# Nanobody designs against a Yersinia fimbrial protein

Target, a fimbrial protein from Yersinia: MAKTCEVLTPKINVPMGAVLKNTFKGVGSTSGERNFDIEVLCRGGVQANIVWQGGSSNGVITADSTSTSAGMGIQIFERDAPLVFDAEQPLGSLSTLTKLPYKARFYQTENRIAAGSLMTTAAFTVNYK

Starting nanobody, numbered sequentially along the chain like the target: QVQLVESGGGLVQAGGSLRLSCAASGAISSLNAVTWFRQAPGKEREFVAAVWTDDDSTTYLPSVKGRFTISRDNAKNTVYLQMSSLKPEDTAVYYCGGSRRSGPYVFTPLEYWGQGTQVTVSS

Predicted starting complex, target first:
Amino acid sequence: MAKTCEVLTPKINVPMGAVLKNTFKGVGSTSGERNFDIEVLCRGGVQANIVWQGGSSNGVITADSTSTSAGMGIQIFERDAPLVFDAEQPLGSLSTLTKLPYKARFYQTENRIAAGSLMTTAAFTVNYK
Amino acid sequence: QVQLVESGGGLVQAGGSLRLSCAASGAISSLNAVTWFRQAPGKEREFVAAVWTDDDSTTYLPSVKGRFTISRDNAKNTVYLQMSSLKPEDTAVYYCGGSRRSGPYVFTPLEYWGQGTQVTVSS
């Protein structure tokens, strides 16, 4: 039996809903938290890591070119801490269906913000030893 | 490129049986696993069962283990989900998915999806 995994959620859409402009009080203000999961199905006891790409410091993903808002991004949390991009994060030994919980929220990146739509995109890769 | 098409859904009374089919346009043996999911309106998609193509081992959602059986027919290039002892809570659109086999050190992302087949279990 070969040790192997399958990422069951290769694309995840997280509808963030709407937030009022006046809920933001300056750079670092947050609002509109949502939960989401990455699901991985493994067999054979796999030591796995995850690497996220497409964001910057403090777990923040900036608006893409289709967005009409300004001064905001989406902050991703893994457990109780902002997501660290471009670095391997250990997942431990995976041997069955595993749900990896994350949170997303609006994050004010600039002193001035403009209302509009916001779309962000990030990528993740799960690998194993 | 592999395309997957689900079929076999329908309306059935509680306690009844259905067999779903997942027909592939390319060789199923080239996939890492073939996986069934289900999604009811307003609910998150839920893993149901998988068959691993290297040795035909299977993995099941605990709530369907013993009631559902996943199997593979290489000659017909098809994966089946035999569902028995169906309950109203099994009502959902059922999808099959698969991923290309990758090297032994890289996870294979689920790349191929069908359009789904509706299963409705009346009480």

Every structure and outcome here reflects a prediction model's view of the interface, not a laboratory measurement.

## CDR3 and the CDR2 aspartates

The first design makes Tyr105Ile/Pro109Val in the binder's CDR3, where Tyr105 grazes target Asn127 and Tyr128, and Pro109 rests on target Pro10. Benchmarked against the baseline, here the starting nanobody, it ranks lower for predicted binding. No reliable pose emerges. Losing proline may loosen the loop, but either replacement could be responsible.

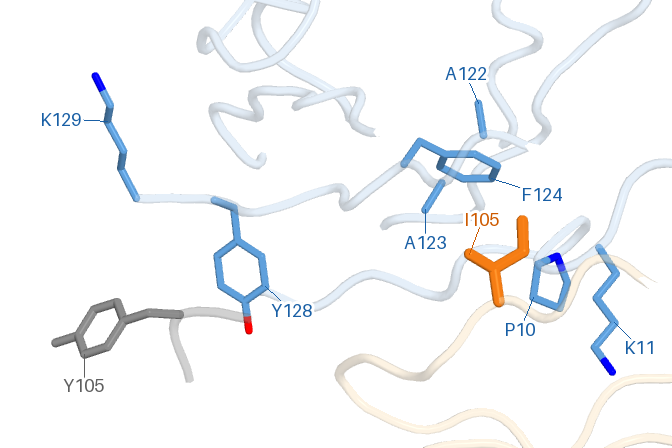
Tyr105Ile overlaid on the baseline pose near target Pro10, Tyr128 and Lys129, with the old side chain gray, the new one orange and target residues blue. In every panel, a dashed line is a polar contact in that particular model; the text counts only contacts that most of the models share.

Asp55Gln/Tyr105Ser changes the same tyrosine along with CDR2's Asp55, which forms a salt bridge with target Arg43. If both replacements are made, binding is predicted to be poorer. The binder's placement becomes uncertain. Neutral glutamine cannot keep the charge pairing, a plausible cost that cannot be separated from losing the ring.

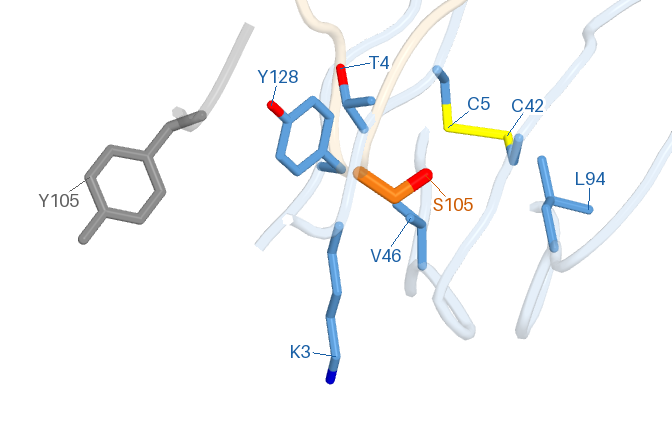
Tyr105Ser overlaid on the baseline pose near target Cys5, Val46 and Tyr128.

Binder Asp54 also pairs with target Arg43, and Asp54Glu lengthens it by a methylene. Following this replacement, the target is expected to be bound less well than by the baseline. The model finds no dependable arrangement. Since the charge is unchanged, aspartate's reach or its fit within the loop probably matters.

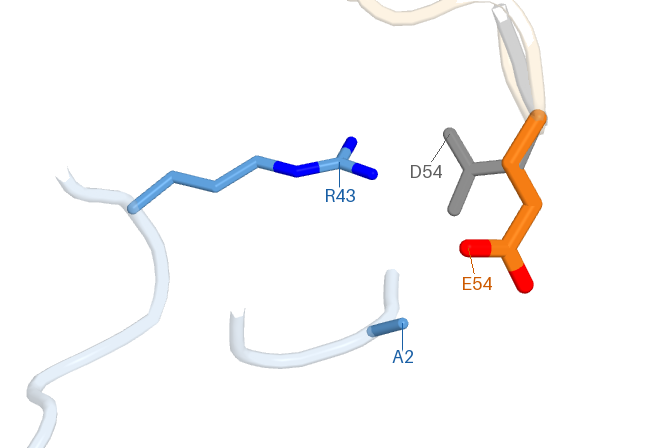
Asp54Glu overlaid on the baseline pose beside target Ala2 and Arg43.

## Contacts along the target's N-terminal strand

Gly98Thr/Leu110Phe enlarges two CDR3 residues. Gly98 just brushes target Glu6, while Leu110 lies against target Glu6, Leu8 and Pro10 and hydrogen-bonds to Val7, backbone to backbone. Against the baseline, this design ranks lower for predicted binding. Its pose is unresolved; added bulk at either site may crowd the strand.

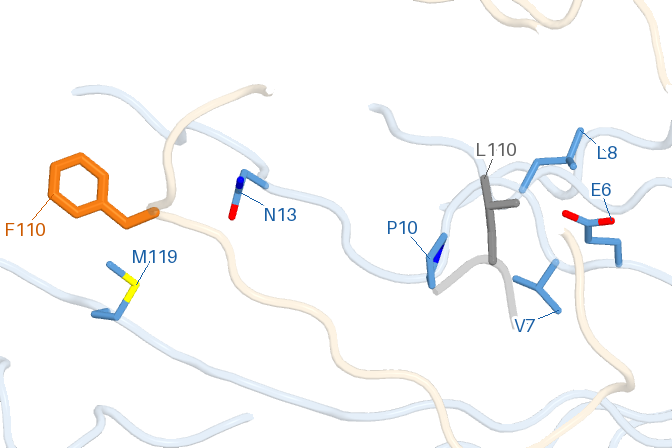
Leu110Phe overlaid on the baseline pose near target Glu6, Val7, Leu8 and Pro10.

Ala33His/Phe107Ile replaces a CDR1 alanine at the fringe of target Glu6 and a CDR3 phenylalanine nestled against target Cys5, Val126, Asn127 and Tyr128. With these replacements, modelled binding is poorer. No trustworthy pose results. Isoleucine may fill the ring's space badly, or histidine may not fit where alanine does.

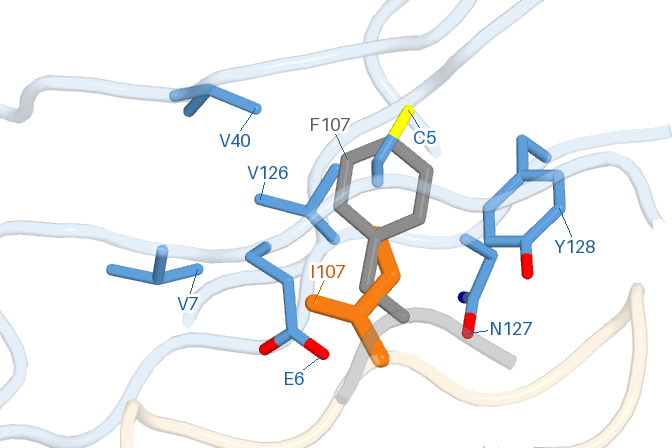
Phe107Ile with target Cys5, Val7, Val40, Val126 and Tyr128.

In Asn32Leu/Leu110Val, the CDR1 asparagine being replaced hydrogen-bonds to target Thr4 and the backbone of Cys5, and Leu110 covers target Glu6, Leu8 and Pro10. Following these replacements, the target is predicted to be bound far better, and this design becomes the baseline.

Leu32 makes packing contact with Thr4 in place of the hydrogen bonds. Val110 gives up Pro10 but keeps Glu6, Leu8 and the backbone bond to Val7. Elsewhere, binder Thr35 gains a hydrogen bond to target Glu6, Thr59 meets target Leu41 and Phe107 reaches target Leu94, while binder Arg45 loses its bond to the target's Leu8 backbone. Compact, strand-favoring valine may let the binder settle closer, though neither replacement can be credited alone.

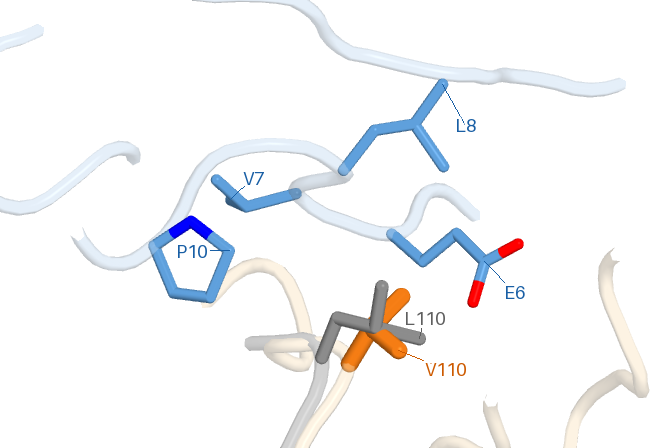
Leu110Val with target Glu6, Val7, Leu8 and Pro10.

Ser99Pro alters a CDR3 serine that sits against target Glu6 and hydrogen-bonds to it. Benchmarked against the new baseline, it ranks far lower for predicted binding. The model cannot place it with confidence. Proline has neither a hydroxyl nor a backbone NH to offer the carboxylate, and it may also distort the loop.

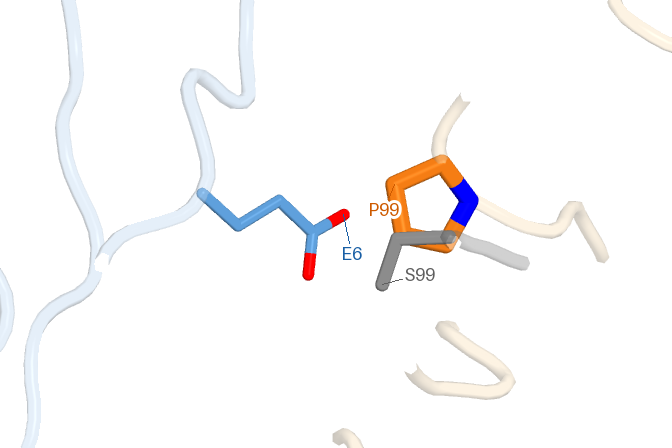
Ser99Pro beside target Glu6.

## CDR2 and CDR3 around target Glu6, Leu41 and Arg43

Ala50Asp/Tyr105Met changes two lightly engaged binder residues: CDR2's Ala50 skims target Glu6 and Leu41, and Tyr105 skims target Asn127 and Tyr128. If both are replaced, binding is likely to be far poorer. The predicted complex is unreliable. A carboxylate between an acid and a leucine looks unfavorable, although methionine may share the blame.

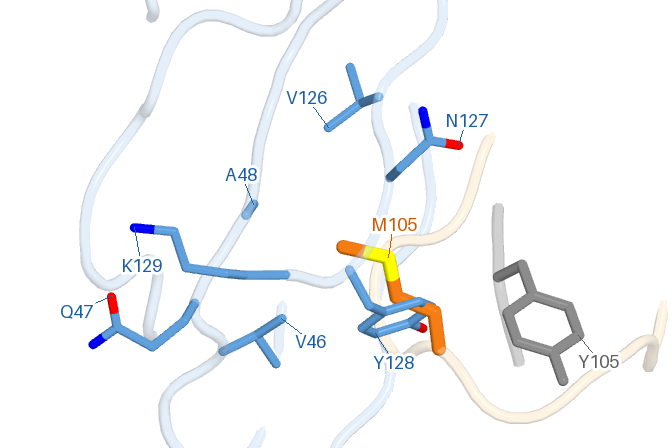
Tyr105Met overlaid on the baseline pose near target Val46, Asn127 and Tyr128.

Trp52Ile replaces the CDR2 indole that spreads across target Thr4, Cys5, Leu41 and Arg43. Following this change, the target is expected to be bound far less well than by the baseline. No clear binding mode remains. Isoleucine is hydrophobic too, but probably lacks the broad, flat face needed to span this patch.

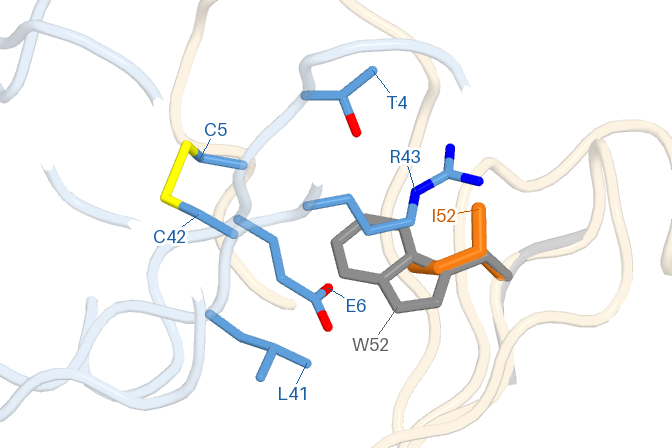
Trp52Ile overlaid on the baseline pose near target Thr4, Cys5, Leu41 and Arg43.

Asp54Pro/Tyr105Trp replaces a salt-bridge partner of target Arg43 and enlarges the ring bordering target Asn127 and Tyr128. Compared with the baseline, it ranks far lower for predicted binding. Its position on the target is uncertain. Proline removes the charge and constrains CDR2, which could suffice, so tryptophan's own effect is unknown.

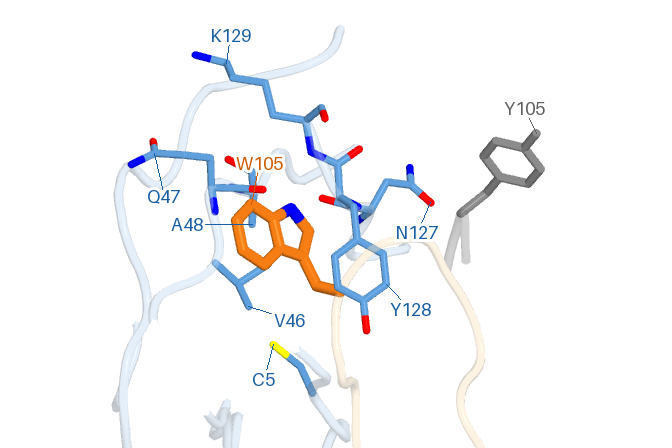
Tyr105Trp overlaid on the baseline pose near target Val46, Asn127 and Tyr128.

Ser99Asp returns to the binder serine that hydrogen-bonds to target Glu6. If this replacement is made, predicted binding is far poorer. The model settles on no credible pose. Aspartate would face a like charge, and like proline it lacks a side-chain donor, suggesting that Glu6 favors a small hydrogen-bond donor here.

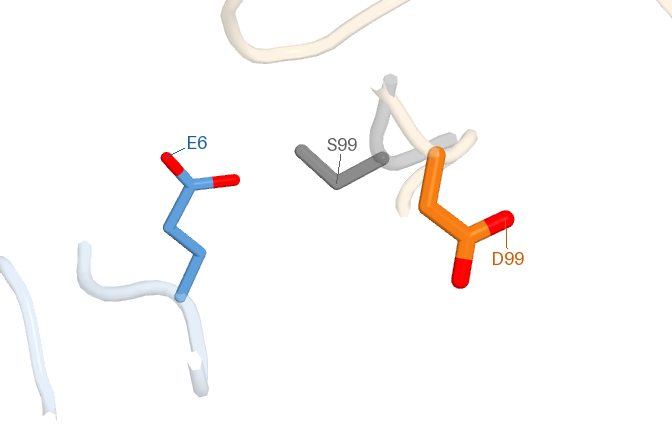
Ser99Asp overlaid on the baseline pose beside target Glu6.

## The CDR3 pocket and backbone, and the Arg43 patch

Phe107Trp enlarges a binder ring that now occupies a pocket formed by target Cys5, Val7, Val40, Cys42, Val46, Ala48, Leu94 and Val126 through Tyr128, with a backbone hydrogen bond to Val126. Following the replacement, the target is predicted to be bound less well than by the baseline.

Trp107 contacts only Val7, Thr125 and Val126, and its backbone bond is gone. Binder Thr108 also loses its backbone bond to target Cys5, although binder Arg45 regains its bond to target Leu8. The indole seems too large to seat in the pocket, disturbing the neighboring backbone pairing.

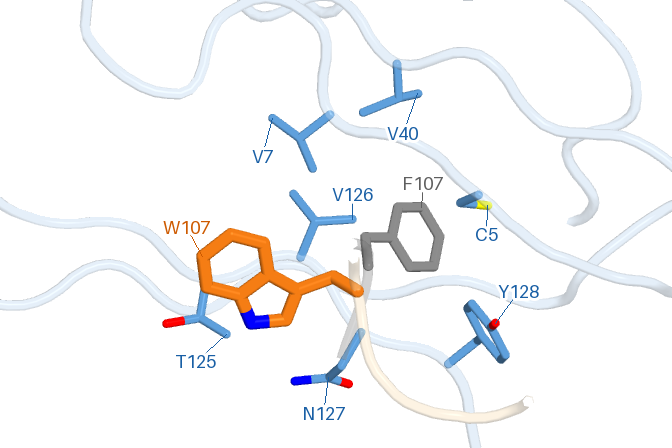
Phe107Trp with target Cys5, Val7, Thr125, Val126 and Tyr128.

Asp54Ser puts a small, neutral residue in place of the binder aspartate paired with target Arg43. Benchmarked against the baseline, it ranks far lower for predicted binding. Ser54 hydrogen-bonds to Arg43, but the pose moves: binder Trp52 leaves target Thr4 and Cys5, and Phe107 leaves target Cys42. Together with the glutamate result, this suggests that both charge and short reach help hold the binder in register.

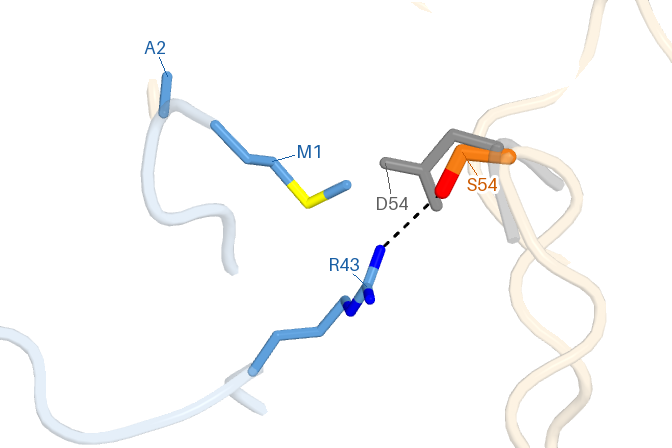
Asp54Ser with target Met1, Ala2 and Arg43.

Thr108Ser removes a methyl group from a CDR3 residue whose backbone hydrogen-bonds to those of target Cys5 and Val7. If it is made, binding is predicted to be far better, and this design becomes the baseline. Ser108 keeps the same bonds, so the contacts do not explain the gain. Losing the methyl may relieve crowding beside the strand.

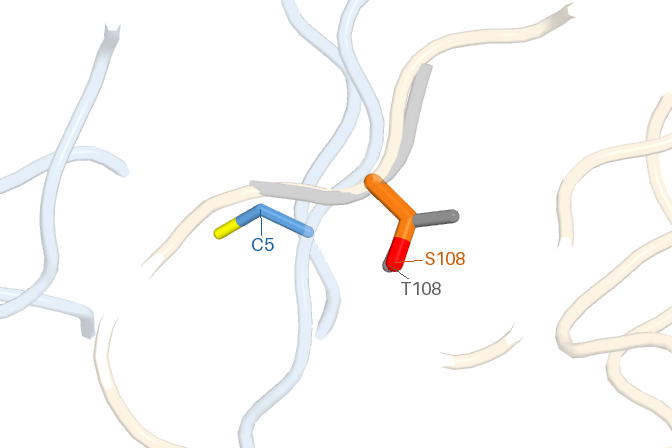
Thr108Ser beside target Cys5.

Asp54Glu/Ser108Val lengthens the acid paired with target Arg43 and puts a branched, nonpolar side chain on the residue bonded to target Cys5 and Val7. Following these replacements, the target is expected to be bound far less well than by the baseline. No convincing pose is found. Asp54Glu alone already lowered the starting nanobody's ranking, so valine's share is unclear.

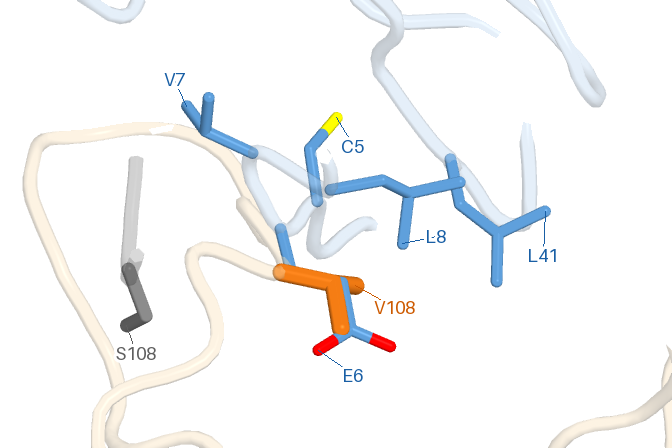
Ser108Val overlaid on the baseline pose near target Cys5, Glu6, Val7 and Leu8.

Asp54Trp/Ser108Arg brings large side chains to the same binder sites, the Arg43 salt bridge and the backbone pairing with target Cys5 and Val7. Against the baseline, it ranks far lower for predicted binding. The docking is indeterminate. Tryptophan forfeits the charge pair and arginine may crowd the strand; either could account for the drop.

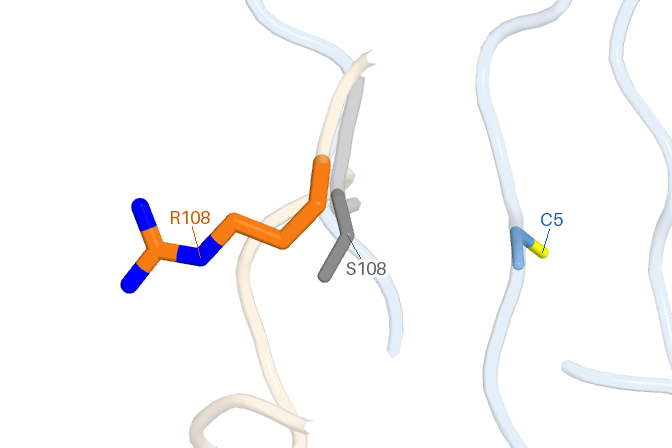
Ser108Arg beside target Cys5.

Trp52Asp/Asp55Leu replaces the CDR2 ring covering target Thr4, Cys5, Leu41 and Arg43, along with a nearby salt-bridge partner of Arg43. If both replacements are made, modelled binding is far poorer. The pose is again in doubt. The net charge is preserved, but moving the acid probably cannot make up for the lost ring and original pairing.

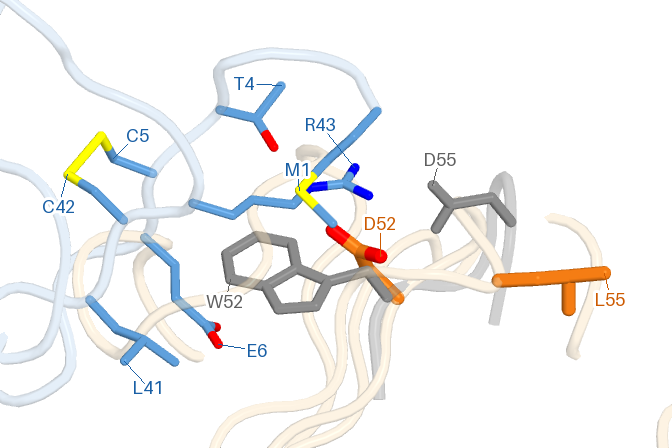
Trp52Asp/Asp55Leu overlaid on the baseline pose near target Thr4, Cys5, Leu41 and Arg43.

## What this target wants from a binder

The best design overall carries Asn32Leu/Thr108Ser/Leu110Val. It ranks far above the start for predicted binding, and its interface is modelled with confidence.

Final sequence: QVQLVESGGGLVQAGGSLRLSCAASGAISSLLAVTWFRQAPGKEREFVAAVWTDDDSTTYLPSVKGRFTISRDNAKNTVYLQMSSLKPEDTAVYYCGGSRRSGPYVFSPVEYWGQGTQVTVSS

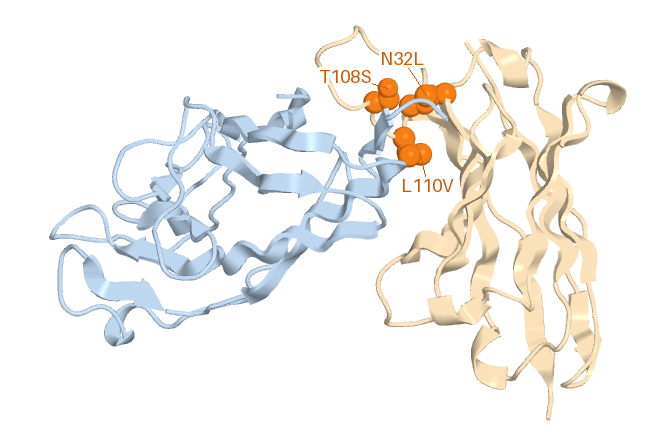
The whole final complex, with the target pale blue, the binder pale orange and side chains that differ from the start as orange spheres.

The predictions favor a CDR3 that pairs with the target like an added strand. Binder Tyr105 and Phe107 make backbone bonds to target Tyr128 and Val126, while Ser108 bonds to target Cys5 and Val7, and Val110 to Val7. Phenylalanine at 107 fills the hydrophobic pocket, and small serine is preferred to threonine at 108. Val110 is favored in combination with Leu32, which lies against target Thr4. Tyr105 and Pro109 are reasonable to keep, though neither is tested alone.

In CDR2, the predictions favor broad, aromatic Trp52 over target Leu41 and its neighbors, with short, acidic Asp54 facing target Arg43. Asp55 and Ser57 also engage that arginine, but their individual value is not isolated. Target Glu6 takes hydrogen bonds from the small hydroxyl residues Thr35 and Ser99, and framework Phe37 and Phe47 cover target Leu8.

The changes the predictions disfavor most clearly are an acid or proline at binder position 99, a smaller aliphatic residue at 52, a larger ring at 107, and a longer or uncharged side chain at 54.